Designing a minibinder for a Thalassomonas cupredoxin domain

A phenylalanine on a surface loop offers a binder a broad, nonpolar ring to lean against. It belongs to our target, a cupredoxin domain-containing protein from Thalassomonas, and facing it is a helical minibinder of 84 residues. Every structure and verdict here comes from computation, with no affinity measured.

Target sequence: MKTITALASLGLLLLSGLASAKQVEVSIYKKKFTPQQVVIAPGDTVIWRNKEKRQYHNVWFKQFSKEEPDIFFPGETFEQRFDKEGTYPYECGPHPKMTGTVIVKAG

Starting binder: SSMIAYLEALKQLIMNNPALRKDYVEEAKELVDMIKDVIKVIKVDEDTSPEVKERYKKYAEKVLKIAKKLVKEGEKEAAKDAQQ

A model of the two together, with the target as the first chain:
């Protein structure tokens, strides 16, 4: 009988950890990432929202992949969880002057 | 979330919600128009090499085909509602 209780307790602890993580939004509008720099903690998620009416964008972390990701359309979002401390610069591949940075620091 | 995943969710709403079907079909039509506009923007983008533009265009055209199919299927379902 106690094995089921132990598994449920372990699962609950994992969900509690994820439930306390923050989500931070970066807006994409007029070929800018706003805010351009975000500071988050390990386990937090950044959400990029394309607020353009007709412009395509992406969020490319070249340290994660040498292949440019697919574009996303007006109204779409891109989400990335960051588990490791560090500085993560990114750009929009179609528009390489559009740059931003995610800084992940323990609090 | 990707536009493809959103279009799949919209398809389920259309197929399973007769009372709201026409509203969801109208939303799909607006997405078709928006995706067409994005393809026009890709075509005139001078900051990107032709090879990369072709990849963006190919992806956007795939999404457009899915959206157009959804509109066609949704309009068929709405027509069945009127025949009852």
């Amino acid at each position: 009988m106690k094995t089921i209780t132990a598994l449920a307790s372990l699962g609950l602890l994992l969900l509690s950890g994820l439930a306390s993580a923050k989500q931070v939004e970066v807006s994409i509008y007029k070929k800018k990432f706003t805010p351009q720099q975000v500071v988050i903690a390990p386990g937090d998620t950044v959400i990029w929202r394309n607020k353009e009416k007709r412009q395509y964008h992406n969020v490319w972390f070249k340290q994660f992949s040498k292949e440019e990701p697919d574009i996303f359309f007006p109204g779409e979002t891109f989400e990335q969880r960051f588990d490791k401390e560090g500085t993560y610069p990114y750009e929009c591949g179609p528009h390489p002057k559009m740059t931003g940075t995610v800084i992940v620091k323990a609090g | 979330s990707s536009m493809i995943a959103y279009l799949e969710a919209l398809k389920q709403l259309i197929m399973n919600n007769p009372a709201l079907r026409k509203d969801y079909v109208e939303e799909a039509k607006e997405l078709v128009d928006m995706i067409k506009d994005v393809i026009k923007v890709i075509k005139v983008d001078e900051d990107t090499s032709p090879e990369v533009k072709e990849r963006y265009k190919k992806y956007a055209e795939k999404v457009l085909k899915i959206a157009k199919k959804l509109v066609k299927e949704g309009e068929k379902e709405a027509a069945k509602d009127a025949q009852q």

That phenylalanine is target F73, in a site made mostly of loops. Around it lie binder M3 from helix 1, M34, I35 and V38 from helix 2, and Y59, A60 and V63 from helix 3. The target also presents Y56, P74 and P94, along with the charged R54, E68 and E76. Each variant is built on the running best and compared with it, beginning with the starting binder. Mutations always refer to the binder.

1. What happens when M34F puts an aromatic ring on helix 2? It is expected to hurt badly. M34 rests against target F73 and P74, whereas the variant cannot be placed reliably on the target. Both side chains are nonpolar, so the likely difficulty is shape: methionine can bend where a rigid ring cannot.

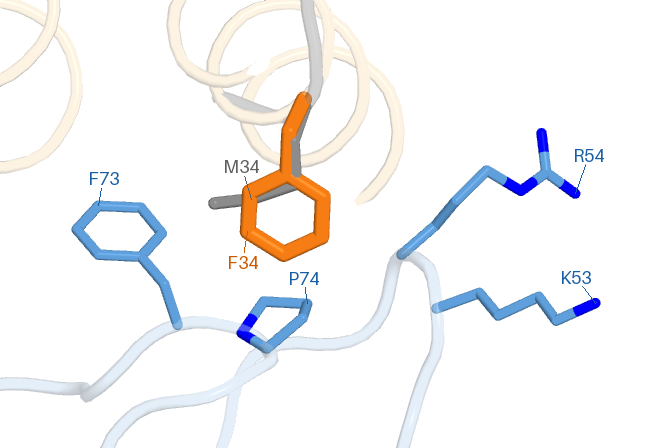
M34F is overlaid on the earlier pose, with the old side chain gray, the new one orange, and target K53, R54, F73 and P74 blue. Dashes in these pictures mark polar contacts in a single prediction; the text counts only contacts that most of the models share.

2. How does D37Y fare, one turn along the helix? This mutation is expected to hurt. D37 lies against target R54, and with tyrosine the binder finds no dependable position. Perhaps an acidic side chain suits the positive arginine better than a bulky, neutral ring does.

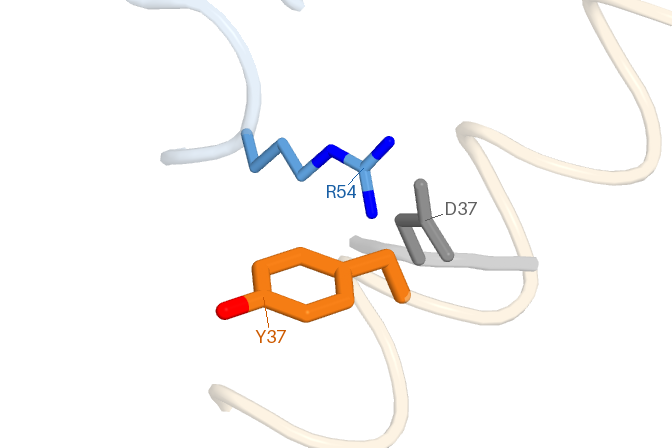
D37Y is shown beside target R54.

3. What about K22L, which trades a charge for a nonpolar side chain earlier in helix 2? It is expected to make little difference. Neither lysine nor leucine keeps up a contact with the target, which probably explains the indifference. K22 stays.

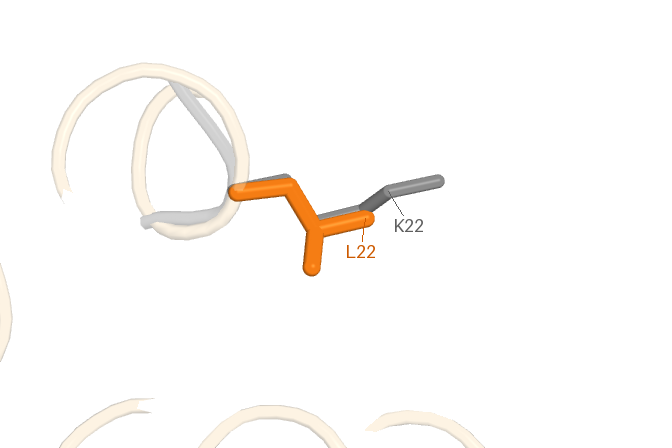
K22L is shown with the old binder laid onto the new pose and no target residue near enough to draw.

4. Where do D37E, R55L and V63Q take us together? The combination is expected to hurt. Beforehand, binder D37 meets target R54, R55 forms a salt bridge with target E68, and V63 touches target F73; afterwards, the binder's placement is uncertain. Leucine cannot form that bridge and glutamine brings polarity to the ring, but we cannot separate their effects.

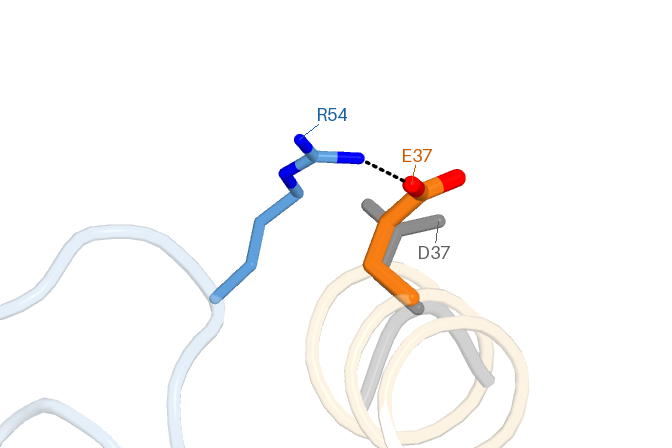
D37E appears next to target R54.

5. And if we combine V38A, R55M and A60K? They are expected to hurt severely. Binder V38 nestles among target R54, Y56, F73 and P74, while R55 pairs with target E68 and A60 sits against F73. No convincing complex emerges for the variant. A cavity, a lost charge pair and a lysine crowding the ring are all plausible causes.

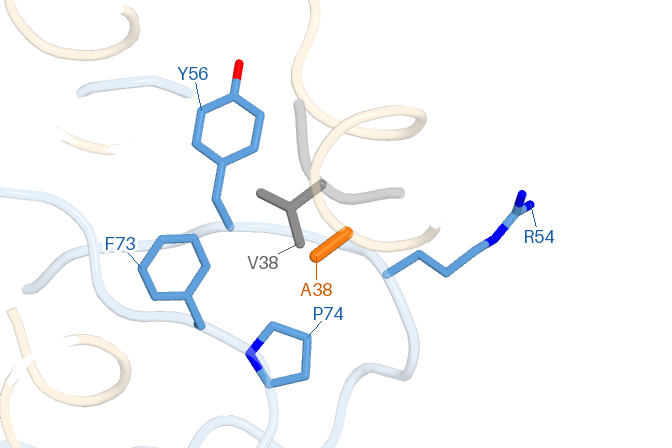
V38A is overlaid on the earlier pose among target R54, Y56, F73 and P74.

6. What does a negative charge do in M34E? We expect it to hurt. Methionine's contacts with target F73 and P74 give way to an unsettled arrangement. Glutamate has a similar reach, but burying its carboxylate against nonpolar rings would presumably cost favorable interactions with water.

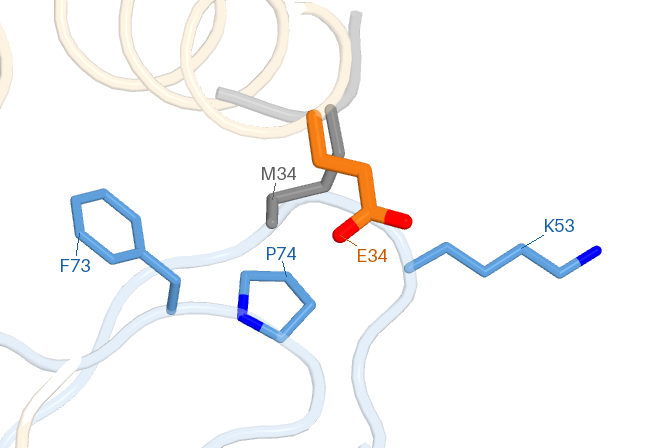
M34E is drawn with target K53, F73 and P74.

7. How do D37E, K43E and V63Y work out? They are expected to help, and all three enter the running best. E37 keeps the contact with target R54, Y63 keeps the one with target F73, and position 43 has no lasting contact either way. Binder Y59 gains a hydrogen bond to the backbone of target I71, while binder D45 stops packing against target Y56. Tyrosine may cover F73 more fully than valine, though the credit belongs to the set.

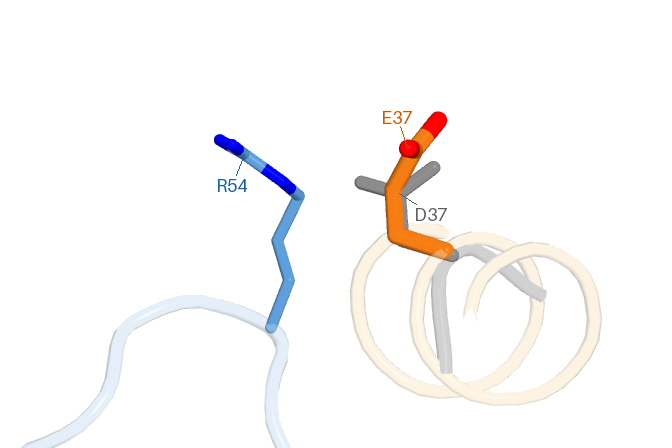
The D37E mutation is seen against target R54.

8. What follows from S2R, near the binder's amino terminus? It is expected to hurt. Serine hydrogen-bonds to target E76 through both backbone and side chain, whereas arginine only grazes it despite the opposite charge. Binder V41 also loses target Y56. Binder D45, D47 and T48 gain polar links to target H95, K31 and the P94 backbone, respectively, but these apparently fail to compensate.

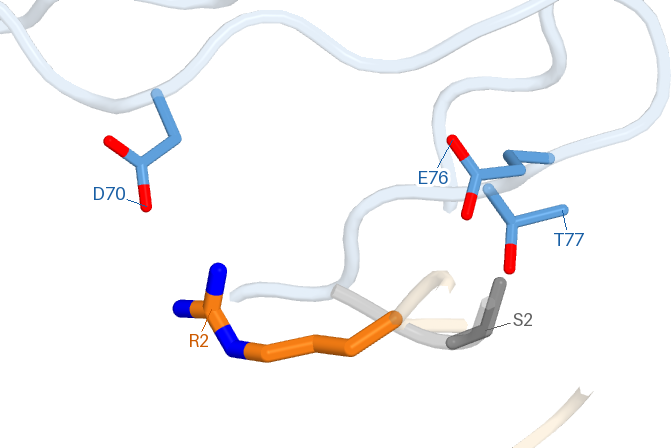
S2R is shown with target D70, E76 and T77.

9. What should we make of S2N, M34H and A60D together? This variant is expected to hurt a great deal. The old serine bonds to target E76, and the old methionine and alanine both touch target F73. The new complex is too uncertain to read, though surrounding a phenylalanine with polar groups is a reasonable suspect.

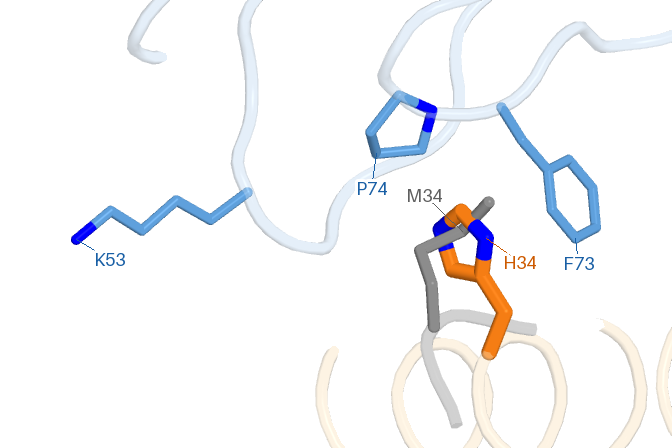
M34H appears with target K53, F73 and P74.

10. What does T48P do in the loop between helices 2 and 3? It is expected to help, so proline joins the running best. T48 only brushes target Y56 and P94, while P48 settles against P94. Binder D45 regains its packing with target Y56 and hydrogen-bonds to target H95, although binder V38 loses target Y56 and Y59 loses its bond to target I71. Proline may both supply a nonpolar surface and steady the loop.

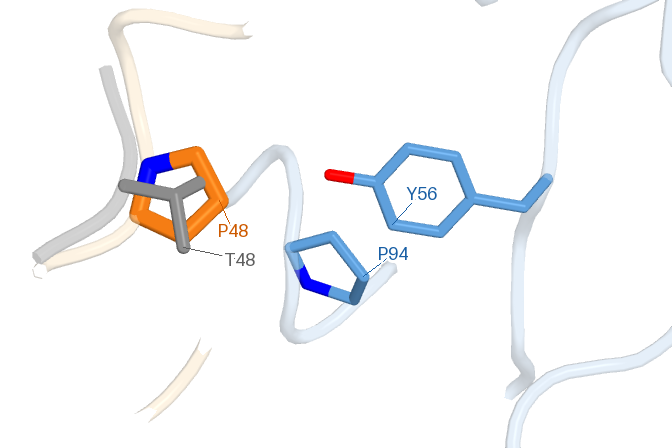
T48P is shown near target Y56 and P94, with the old binder laid onto the new pose.

11. How does M34E behave in this new background? Here it is expected to hurt greatly. M34 still lies on target F73 and P74, and glutamate again leaves the binder without a trustworthy placement. The same direction in two backgrounds strengthens the inference that this patch disfavors a buried charge.

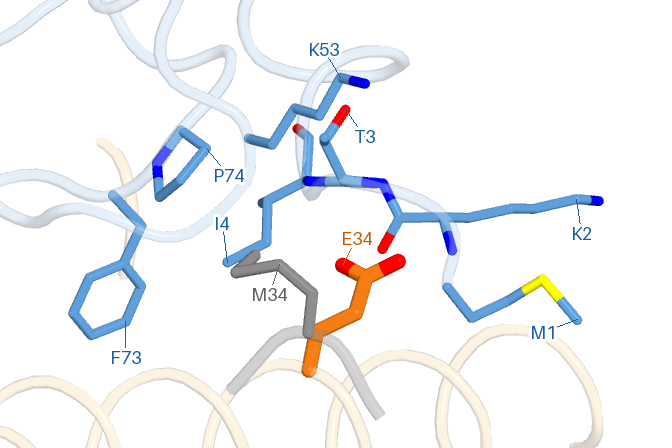
M34E is drawn with target residues including K53, F73 and P74.

12. What comes of E30K, V41A and P48A? Together they are expected to hurt. V41 fits against target R54, Q55 and Y56, which alanine scarcely reaches. A48 still meets target P94, and position 30 has no stable contact before or after. New contacts appear, including a salt bridge from binder D45 to target K31. Thinner packing at 41 may outweigh them, but that mutation is not tested alone.

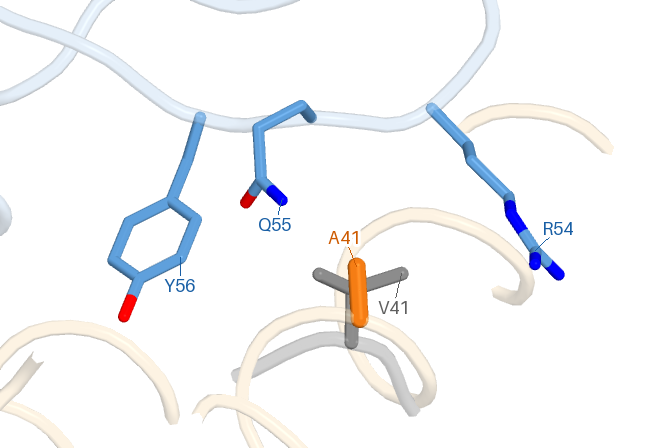
V41A faces target R54, Q55 and Y56.

13. Suppose helix 2 takes I35R, E37A and V41T at once: what then? The trio is expected to hurt heavily. In the running best, I35 lightly touches target F73, E37 meets target R54, and V41 spans target R54, Q55 and Y56. The variant has no reliable docking arrangement. Added polarity on the nonpolar face and the loss of an acid near R54 could each contribute.

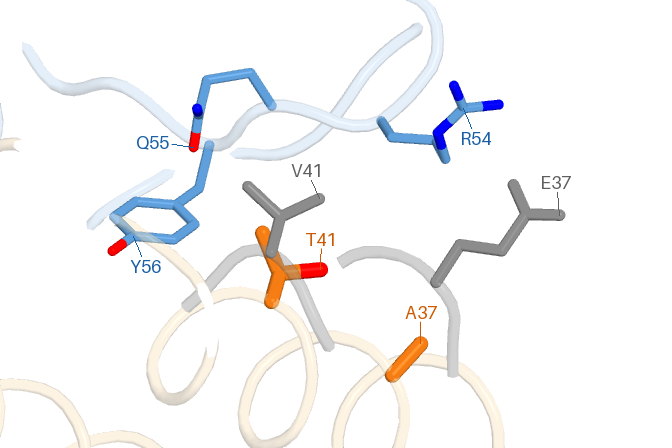
V41T and E37A are shown with target R54, Q55 and Y56.

14. How does the binder respond to Y6F, P48L and R55H? We expect these mutations to hurt sharply. Position 6 has no persistent target contact in either form, and L48 reaches both target P94 and Y56. H55, however, gives up arginine's salt bridge to target E68, and binder D45 loses its packing with target Y56. Histidine is shorter and mostly neutral, making the missing bridge a plausible but unproven cause.

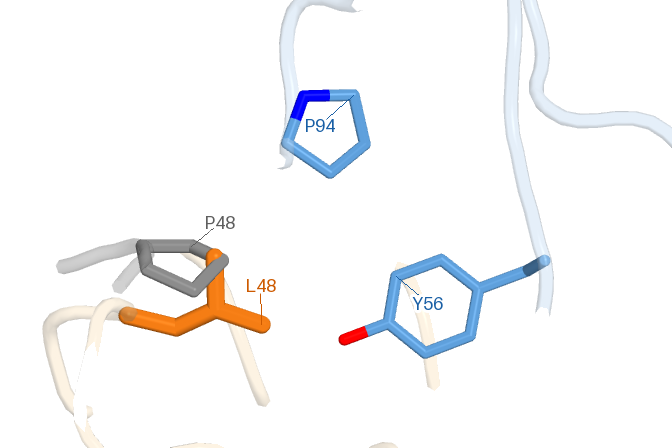
P48L sits beside target Y56 and P94.

15. What does V38A do by itself? It is expected to hurt badly. Valine contacts target R54, F73 and P74 in the running best, and with alanine no clear binding geometry remains. Because the mutation now stands alone, we can infer that valine's branched bulk matters, probably by filling the space among those residues.

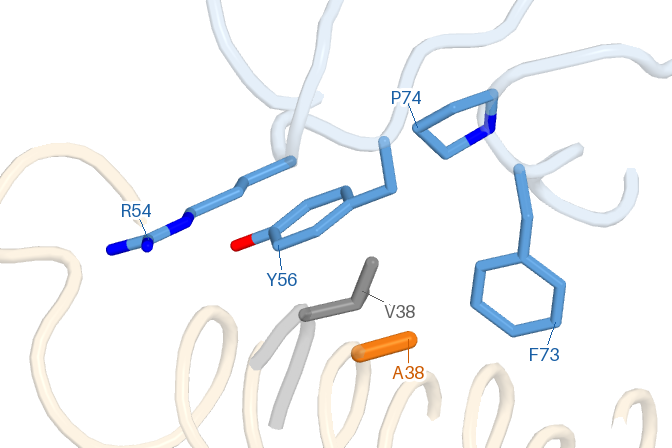
V38A is seen among target R54, Y56, F73 and P74.

16. And the same substitution on helix 3, V52A? This one is expected to help, and it is carried into the running best. V52 only skims target E68, and A52 makes no sustained target contact. Trimming a nonpolar group near a charge might be useful, but the contacts do not explain the gain.

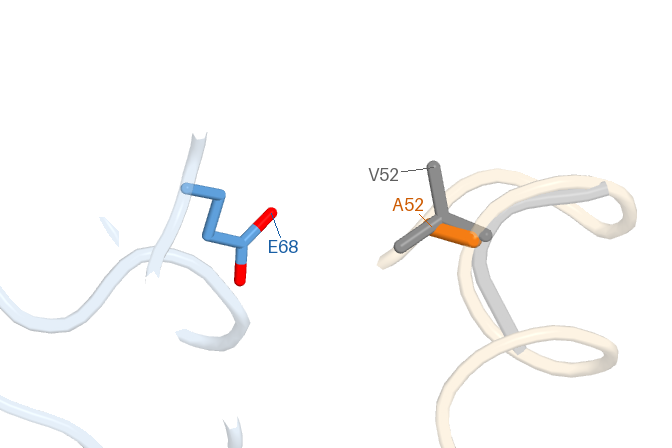
V52A is shown with target E68.

17. What is the effect of S2N, I35L and R55K? They are expected to leave things about level, and none is kept. N2 replaces serine's backbone bond to target E76 with packing there and hydrogen bonds to target T77. L35 still touches target F73, and K55 preserves the salt bridge to target E68. Each replacement seems able to do a comparable job.

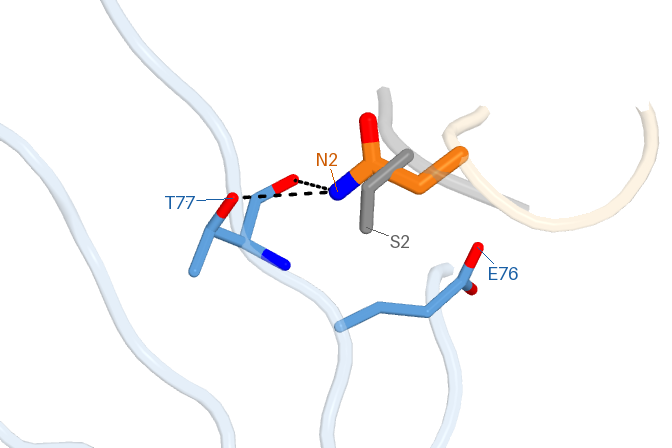
S2N appears beside target E76 and T77.

18. Where do S2P, M34R and I42A lead? The set is expected to hurt severely. Proline, which lacks a backbone NH, loses serine's hydrogen bond to target E76. R34 keeps target P74 but lets go of F73, while A42 still touches target Y56. Binder V38 also loses target R54, though Y59 regains its bond to the target I71 backbone. Several losses may share the blame.

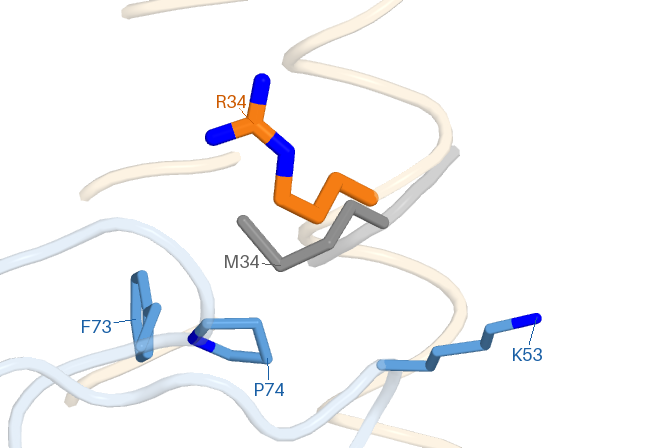
M34R is drawn with target K53, F73 and P74.

19. What happens with R55K alone? It is expected neither to help nor to hurt appreciably, so arginine stays. Both residues form the salt bridge with target E68, suggesting that a positive charge on a long side chain matters more than the particular group carrying it.

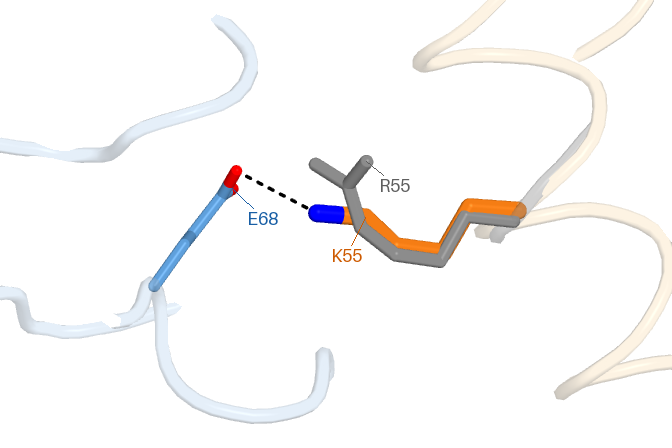
R55K is shown opposite target E68.

The overall best is variant 16, which carries D37E, K43E, T48P, V52A and V63Y. Together these mutations are expected to help greatly relative to the start, and the interface is predicted with confidence.

Final binder: SSMIAYLEALKQLIMNNPALRKDYVEEAKELVDMIKEVIKVIEVDEDPSPEAKERYKKYAEKYLKIAKKLVKEGEKEAAKDAQQ

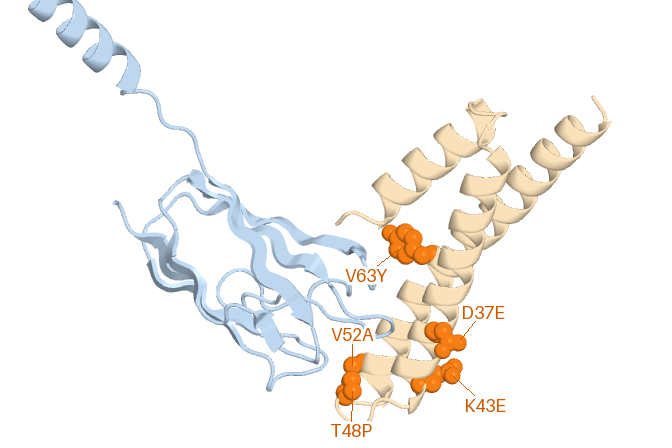
The final complex shows the target in pale blue and the binder in pale orange, with side chains that differ from the start as orange spheres.

So what does this target want? The predictions favor a fitted, largely nonpolar cover for target F73, supplied by binder M3, M34, I35, V38, Y59, A60 and Y63. The clearest evidence supports flexible methionine at 34 and valine's bulk at 38. Nearby, binder V41 and I42 lie against target Y56, and the binder's own Y56 reaches target Y56, E68, I71 and P94. Proline is favored at binder position 48, against target P94, and alanine is preferred to valine at 52.

Around that core, the favored design matches the target's polar groups. Binder arginine or lysine at 55 pairs with target E68, and binder S2 hydrogen-bonds to target E76. The binder's acidic E37, D45 and D47 meet target R54, H95 and K31, respectively.

The predictions argue against a rigid ring or a charge at binder position 34, alanine at 38, tyrosine at 37 and arginine at 2. More tentatively, since the evidence comes from combined mutations, they also discourage a charge at 60, a smaller or more polar residue at 41, and losing the positive charge at 55.